# Mutations in a minibinder against a Bradyrhizobium cupin domain

The target was a cupin type-2 domain-containing protein from Bradyrhizobium. Its site consisted mainly of β-strands bearing both hydrophobic and polar side chains, and the 74-residue binder faced it with its second and third helices and nearby loops. All structures and binding outcomes here were computed, and none came from an assay.

Target sequence: MKPGQPVKDASHLYEVERRAQHAARPGFRIMELQLSPTQKVPWHTHSNISDTFYVLEGEMRLFLQEPKEDLHLKPGDVYAVRPTRPHLVTNAGAKSLTFLILQGVGEYDYVPLASH

Starting binder sequence: RKKEELFEFFKTQLLEIVRSSGADEEIFEILFEIFEKYPLKDSKKTMRSIFRIFKVFVGDYEFLDEFEEYYENN

The two are predicted to dock like this:
């Protein structure tokens, strides 16, 4: 996959049903996202921070590379994605997926990745 | 009830360690508030996830394995 231009704010790059910010500090934030069955957070990396996912409601299908993984996360499950590791967040079910993203510690960016 | 008391016990212990370690206590207080507001269907799984998040952001301490094992067996 080919990296695009890093951005500091990715909120306009994909659609979600709902987004909330629970906390934000230099180098760390806690976000909540809600995805419909067809919405996703596209393939991307973060240069400096880990994405730690915590599923609140619904079910997540998390695709990763380096190494390749295909994970099914249920409410209460946690998974931490190390910096630079490509990942794709999708909804595994027919209901809305709600989850937390704990993003840190370090300077946030969002590096979109394109297949082809 | 007993699970709520155990949750409060571990929350208090983890926050004390956050204070002594110099990590950002307020972030963990907010995280605990979120967990308290959302329905907990599996409290053992929720506590395991909290311990794993603690390892990521504060550090991997020997007592965390003991806490996790205790919670898994109760």
């Amino acid at each position: 996959m080919k990296p695009g231009q890093p951005v500091k704010d990715a909120s306009h790059l994909y659609e979600v049903e709902r987004r909330a910010q629970h906390a934000a500090r230099p180098g760390f934030r806690i976000m909540e996202l809600q995805l419909s069955p067809t919405q996703k957070v596209p393939w991307h990396t973060h240069s400096n921070i880990s994405d730690t996912f915590y599923v609140l409601e619904g079910e997540m299908r998390l695709f990763l590379q380096e190494p390749k993984e295909d994970l099914h996360l249920k409410p209460g499950d946690v998974y931490a994605v190390r910096p630079t590791r490509p990942h794709l967040v999708t909804n595994a079910g027919a209901k809305s997926l709600t989850f937390l993203i704990l993003q840190g510690v370090g300077e946030y960016d969002y590096v979109p990745l394109a297949s082809h | 009830r007993k699970k709520e008391e155990l949750f409060e016990f571990f929350k208090t212990q983890l926050l004390e360690i956050v204070r002594s370690s110099g990590a950002d206590e307020e972030i963990f207080e907010i995280l605990f508030e979120i967990f308290e507001k959302y329905p907990l269907k599996d409290s053992k799984k929720t506590m395991r996830s909290i311990f794993r998040i603690f390892k990521v952001f504060v550090g991997d301490y020997e007592f965390l394995d003991e806490f996790e094992e205790y919670y898994e067996n109760n």

Each mutant was made from, and compared with, the working design, meaning the best so far. Residues belong to the binder unless assigned to the target.

## Tyr38Phe + Ile53Arg

Loop residue Tyr38 hydrogen-bonded to target Glu32 and touched target Leu56, while Ile53 in helix 3 lay against target Val78 and Leu102. The mutant was predicted to be a worse binder than the starting design. It could not be placed reliably. Losing the hydroxyl or putting a charge on a hydrophobic patch could each have been responsible.

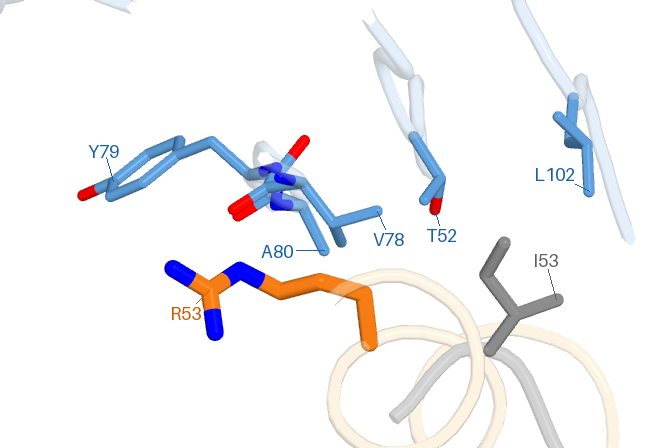
Ile53Arg overlaid on the earlier pose near target Thr52, Val78 and Leu102, with the old side chain gray, the new one orange and target residues blue. Throughout, dashed lines are the polar contacts of just the one model drawn; some don't hold up in repeat predictions, and the text doesn't count them.

## Ser21Ala + Thr46Gln + Arg52Lys

Ser21 in helix 1 made no lasting contact. In helix 3, Thr46 grazed target Tyr54 and Arg52 rested on target Val78. Per the model, these mutations greatly boosted affinity, and they entered the working design. Lys52 kept its contact and Ala21 made none. The longer Gln46 hydrogen-bonded to target Tyr54, a plausible contribution that was not tested alone.

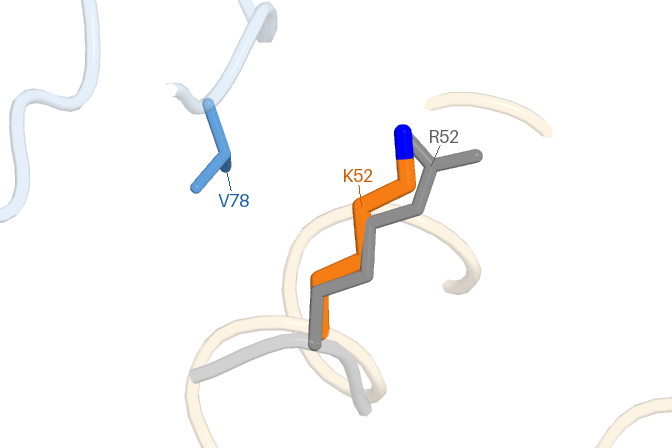
Arg52Lys beside target Val78.

## Ile27Gln + Phe28Lys

In helix 2, Ile27 touched target Arg25 and Phe28, whereas the binder's own Phe28 had no persistent partner on the target. In simulations, the mutant was predicted to bind far less favorably than the working design. Its position was uncertain. The polar replacements may have removed interface packing, destabilized the binder, or both.

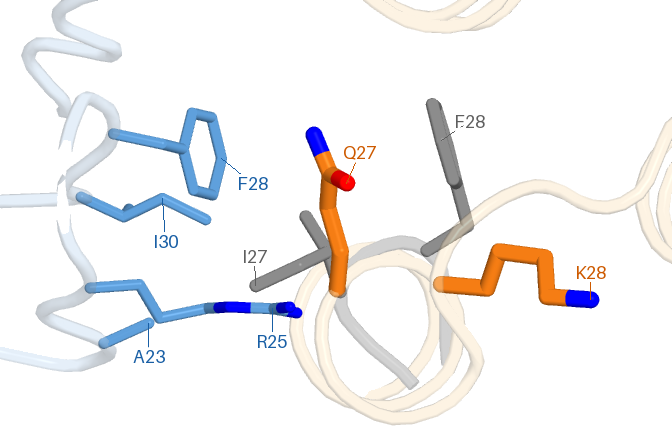
Ile27Gln + Phe28Lys near target Ala23, Arg25, Phe28 and Ile30.

## Ser49Tyr + Ile53Phe

Both helix 3 residues contacted target Tyr54 and Val78, and Ser49 also hydrogen-bonded to the target Gly76 backbone. Predicted affinity came out far behind that of the working design. No dependable complex emerged, perhaps because aromatic rings a turn apart crowded the helix away from the strands.

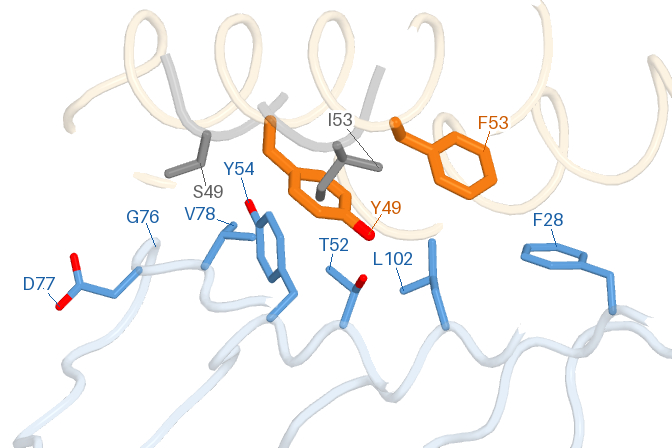
Ser49Tyr + Ile53Phe near target Tyr54, Gly76, Val78 and Leu102.

## Leu31Lys + Lys45Arg

Leu31 in helix 2 lay against target Ile30 and Leu102. Lys45 in helix 3 formed a salt bridge with target Asp77 and a hydrogen bond to the target Pro75 backbone. The mutant ranked below the working design for predicted binding. Arg45 preserved these interactions, but Lys31 disengaged and the Gln46 hydrogen bond disappeared. Lost hydrophobic packing at 31 seemed the likelier cause.

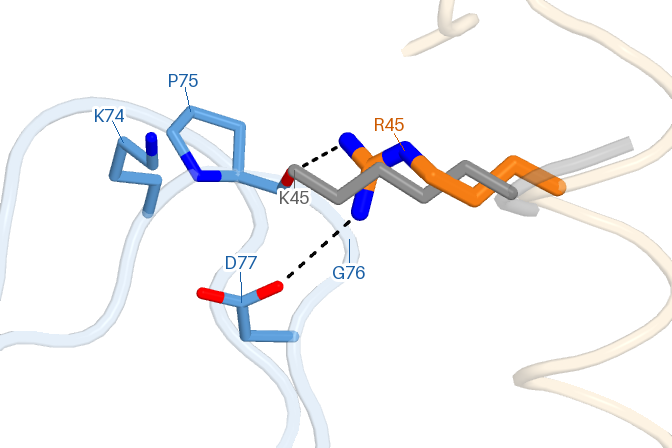
Lys45Arg near target Pro75, Gly76 and Asp77.

## Leu6Ile + Phe35Val

Leu6 in helix 1 made no regular target contact, and Phe35 in helix 2 leaned on target Tyr54. The mutant was predicted to be about as good a binder as the working design, which was retained. Val35 still reached target Tyr54, suggesting that this contact did not require a ring.

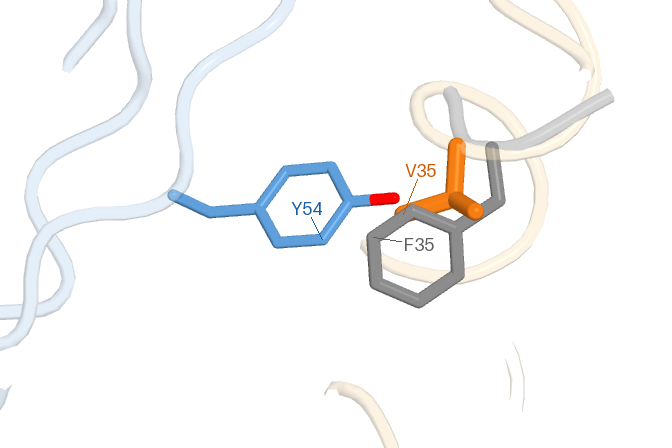
Phe35Val beside target Tyr54.

## Asp24Glu + Leu31Trp

Loop residue Asp24 formed a salt bridge with target Arg25, and Leu31 touched target Ile30 and Leu102. Per the model, the pair probably lowered affinity. Glu24 lost the bridge despite keeping the charge. Trp31 reached target Tyr54, Leu100 and Leu102, but Ile27 and Ile34 lost contacts, suggesting that its bulk displaced helix 2.

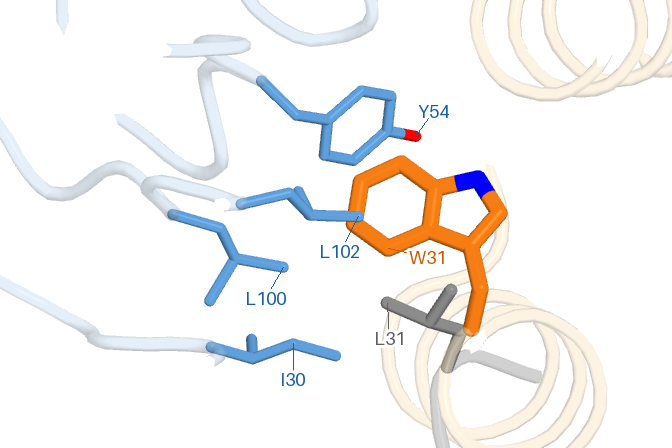
Leu31Trp among target Ile30, Tyr54, Leu100 and Leu102.

## Phe35Tyr + Leu40Glu

Phe35 contacted target Tyr54, and loop residue Leu40 covered target Pro75 and Gly76. The mutant was predicted to bind less favorably than the working design. Tyr35 gained a hydrogen bond to target Tyr54 while Gln46 lost its own. Glu40 only brushed the target, probably because a carboxylate was poorly suited to packing against proline.

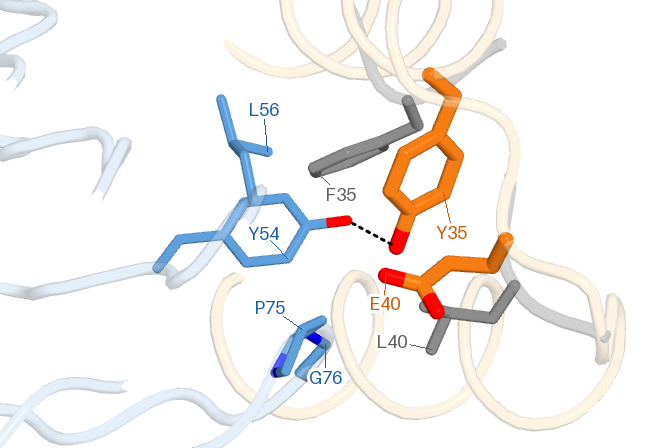
Phe35Tyr + Leu40Glu near target Tyr54, Leu56, Pro75 and Gly76.

## Leu40Trp + Phe57Trp

Leu40 sat against target Pro75 and Gly76, and Phe57 in helix 3 against target Phe28 and Leu102. Computed affinity fell far behind that of the working design. Trp40 added packing and a hydrogen bond at target Tyr54, Trp57 extended to target Gln103, Gly104 and Val105, and Gln46 lost its bond. These broader contacts did not explain the decline, although the large rings may have strained the fit.

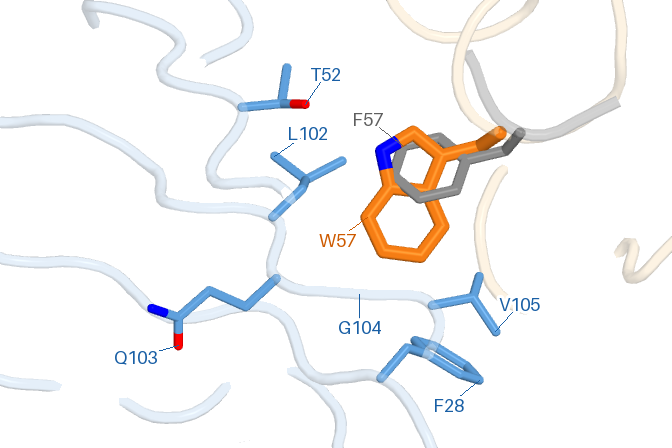
Phe57Trp near target Phe28, Leu102, Gly104 and Val105.

## Glu26Ala + Ser49Gly

Glu26 in helix 2 formed a salt bridge with target Arg25. Ser49 touched target Tyr54 and Val78 and bonded to the target Gly76 backbone. The mutant ranked about equally for predicted binding and was not adopted. Both new residues made only glancing contact, and the Gln46 hydrogen bond vanished, so these polar interactions appeared dispensable.

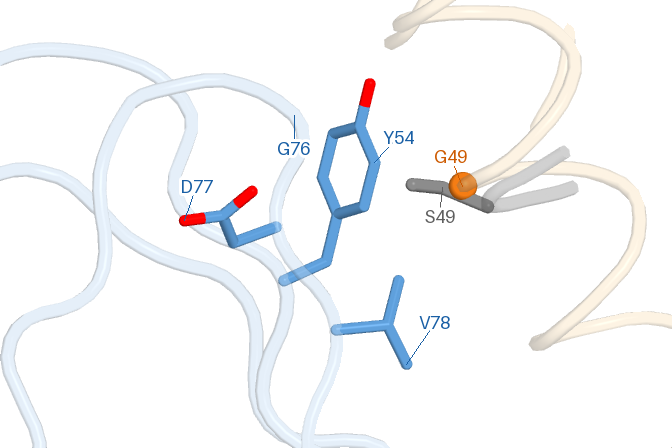
Ser49Gly near target Tyr54, Gly76 and Val78.

## Phe35Ile + Leu40Val

Phe35 rested on target Tyr54, and Leu40 on target Pro75 and Gly76. The mutant was predicted to be a better binder and became the working design. Ile35 still touched target Tyr54, and Val40 kept target Pro75. Elsewhere, Ile27 gained target Ile30 and Phe57 gained target Thr52, while Leu31 and Ile53 lost some packing. The smaller side chains may together have let the helices settle better.

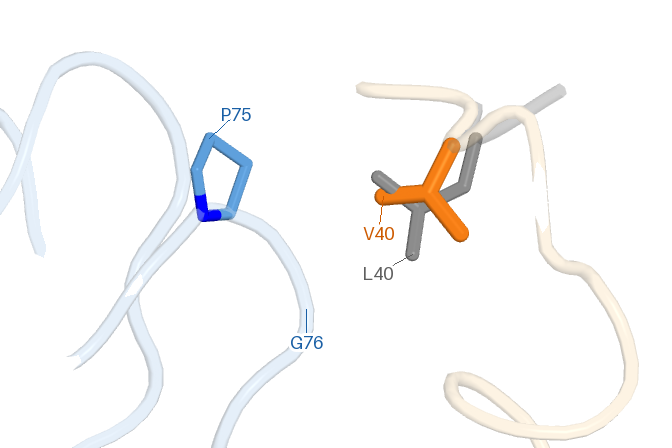
Leu40Val beside target Pro75 and Gly76.

## Ile30Tyr + Ile34Tyr + Tyr38Met

In helix 2, Ile30 skimmed target His22 and Ala23, and Ile34 contacted target His22, Leu56 and Leu100. Tyr38 touched target Leu56 and Glu57. Per the model, the combination sharply lowered affinity. The binding geometry was unresolved. Crowding by the new tyrosines or loss of the ring at 38 could have contributed.

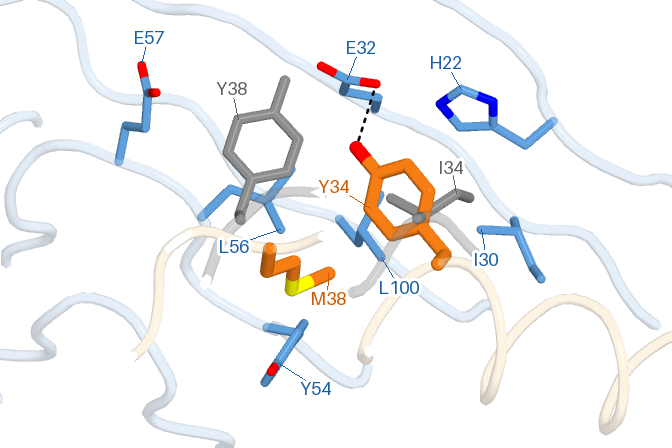
Ile34Tyr + Tyr38Met near target His22, Leu56, Glu57 and Leu100.

## Ala23Ile + Phe57Tyr

Loop residue Ala23 had no stable target contact, while Phe57 nestled among target Phe28, Thr52, Leu102, Gly104 and Val105. In simulations, the mutant was predicted to bind more favorably, and it replaced the working design. Ile23 remained unengaged. Tyr57 kept most of the packing and hydrogen-bonded to target Thr52 and the backbones of target Ser50 and Leu102. Its hydroxyl probably satisfied polar groups bordering the hydrophobic patch.

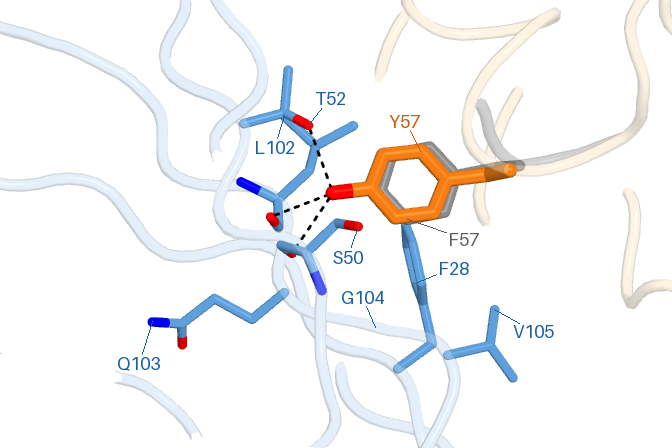
Phe57Tyr among target Phe28, Ser50, Thr52 and Leu102.

## Tyr57Phe + Val58Ile

Tyr57 combined ring packing with hydrogen bonds to target Ser50, Thr52 and Leu102, and neighboring Val58 had no steady contact. Predicted affinity came out behind that of the working design. Phe57 still packed but lost the hydrogen bonds, and Ile58 stayed clear of the target. This supported a role for the hydroxyl, although an effect of Ile58 was not excluded.

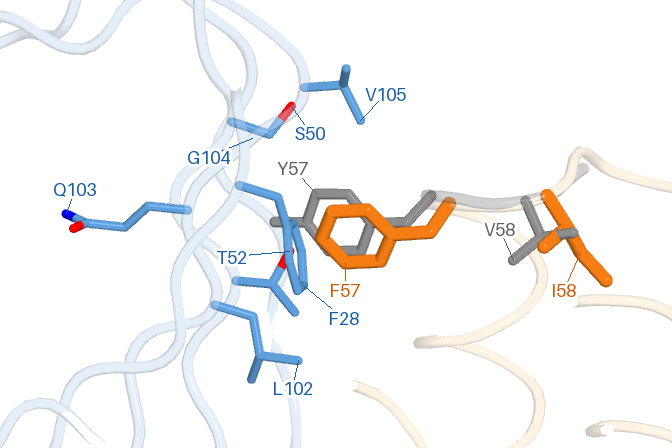
Tyr57Phe + Val58Ile, with target Phe28, Ser50, Thr52 and Leu102.

## Ser49Ile

Ser49 contacted target Tyr54 and Val78 and hydrogen-bonded to the target Gly76 backbone. The mutant ranked higher for predicted binding and became the working design. Ile49 gave up the hydrogen bond but packed against target Tyr54 and Val78, and Ile23 now reached target Val105. The gain belonged to this single mutation, probably because isoleucine buried more hydrophobic surface than serine or glycine without the bulk of tyrosine.

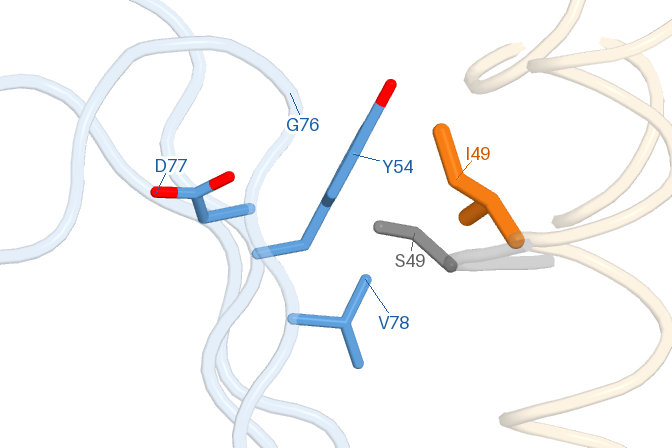
Ser49Ile near target Tyr54, Gly76 and Val78.

## Glu26Gln + Tyr57Gln

Glu26 formed its salt bridge with target Arg25, and Tyr57 packed and hydrogen-bonded around target Phe28, Ser50, Thr52 and Leu102. The mutant was predicted to be a far worse binder than the working design. It had no reliable placement. Since removing the Glu26 charge had been tolerated earlier, losing the aromatic ring was the likelier cause.

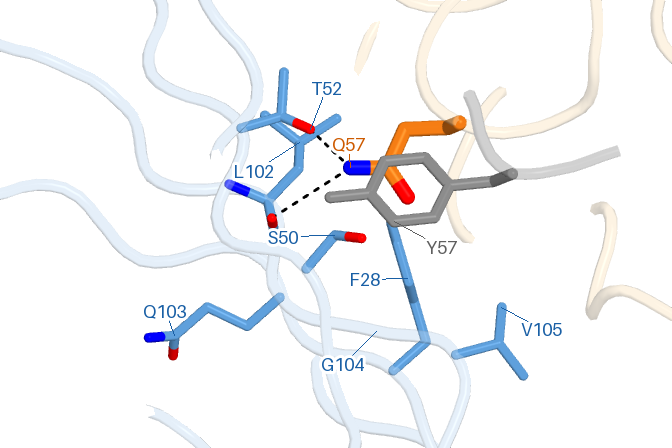
Tyr57Gln near target Phe28, Ser50, Thr52 and Leu102.

## Resulting design and interface preferences

The best design carried Ser21Ala + Ala23Ile + Phe35Ile + Leu40Val + Thr46Gln + Ser49Ile + Arg52Lys + Phe57Tyr. It was predicted to bind far better than the start, with a confidently modelled interface.

Final binder sequence: RKKEELFEFFKTQLLEIVRSAGIDEEIFEILFEIIEKYPVKDSKKQMRIIFKIFKVYVGDYEFLDEFEEYYENN

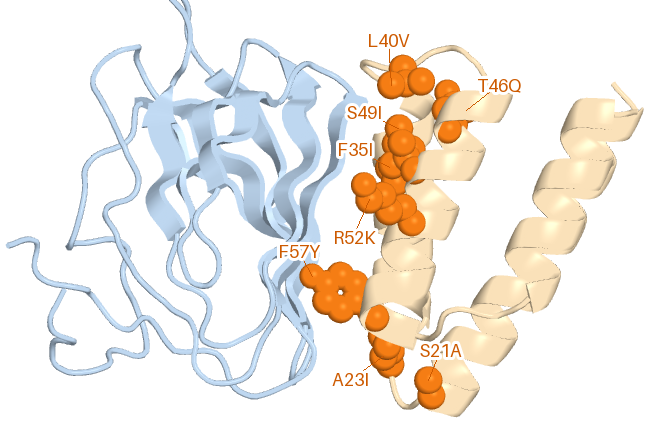
The final complex, with the target pale blue, the binder pale orange and side chains that differ from the start as orange spheres.

The predictions favored medium-sized aliphatic side chains across the target's strands: Ile27 against target Phe28 and Ile30, Leu31 and Ile53 against target Leu102, Ile34 against target His22 and Leu100, and Ile35 and Ile49 against target Tyr54. At 57 they favored tyrosine, whose ring packed while its hydroxyl could bond around target Thr52. The favored loops kept Asp24 paired with target Arg25, Tyr38 on target Leu56 and a small hydrophobic residue at 40. Gln46 and Lys52 arrived with the one large predicted gain, although the Gln46 hydrogen bond did not persist. The Glu26 salt bridge appeared optional.

The predictions disfavored mutants with charged or strongly polar residues at 27, 31, 40, 53 or 57, new aromatic bulk at 30, 31, 34, 40, 49 or 53, or tryptophan at 57. Because these mutations came in combinations, the overall preference for close hydrophobic fit over greater size was better supported than any single position's rule.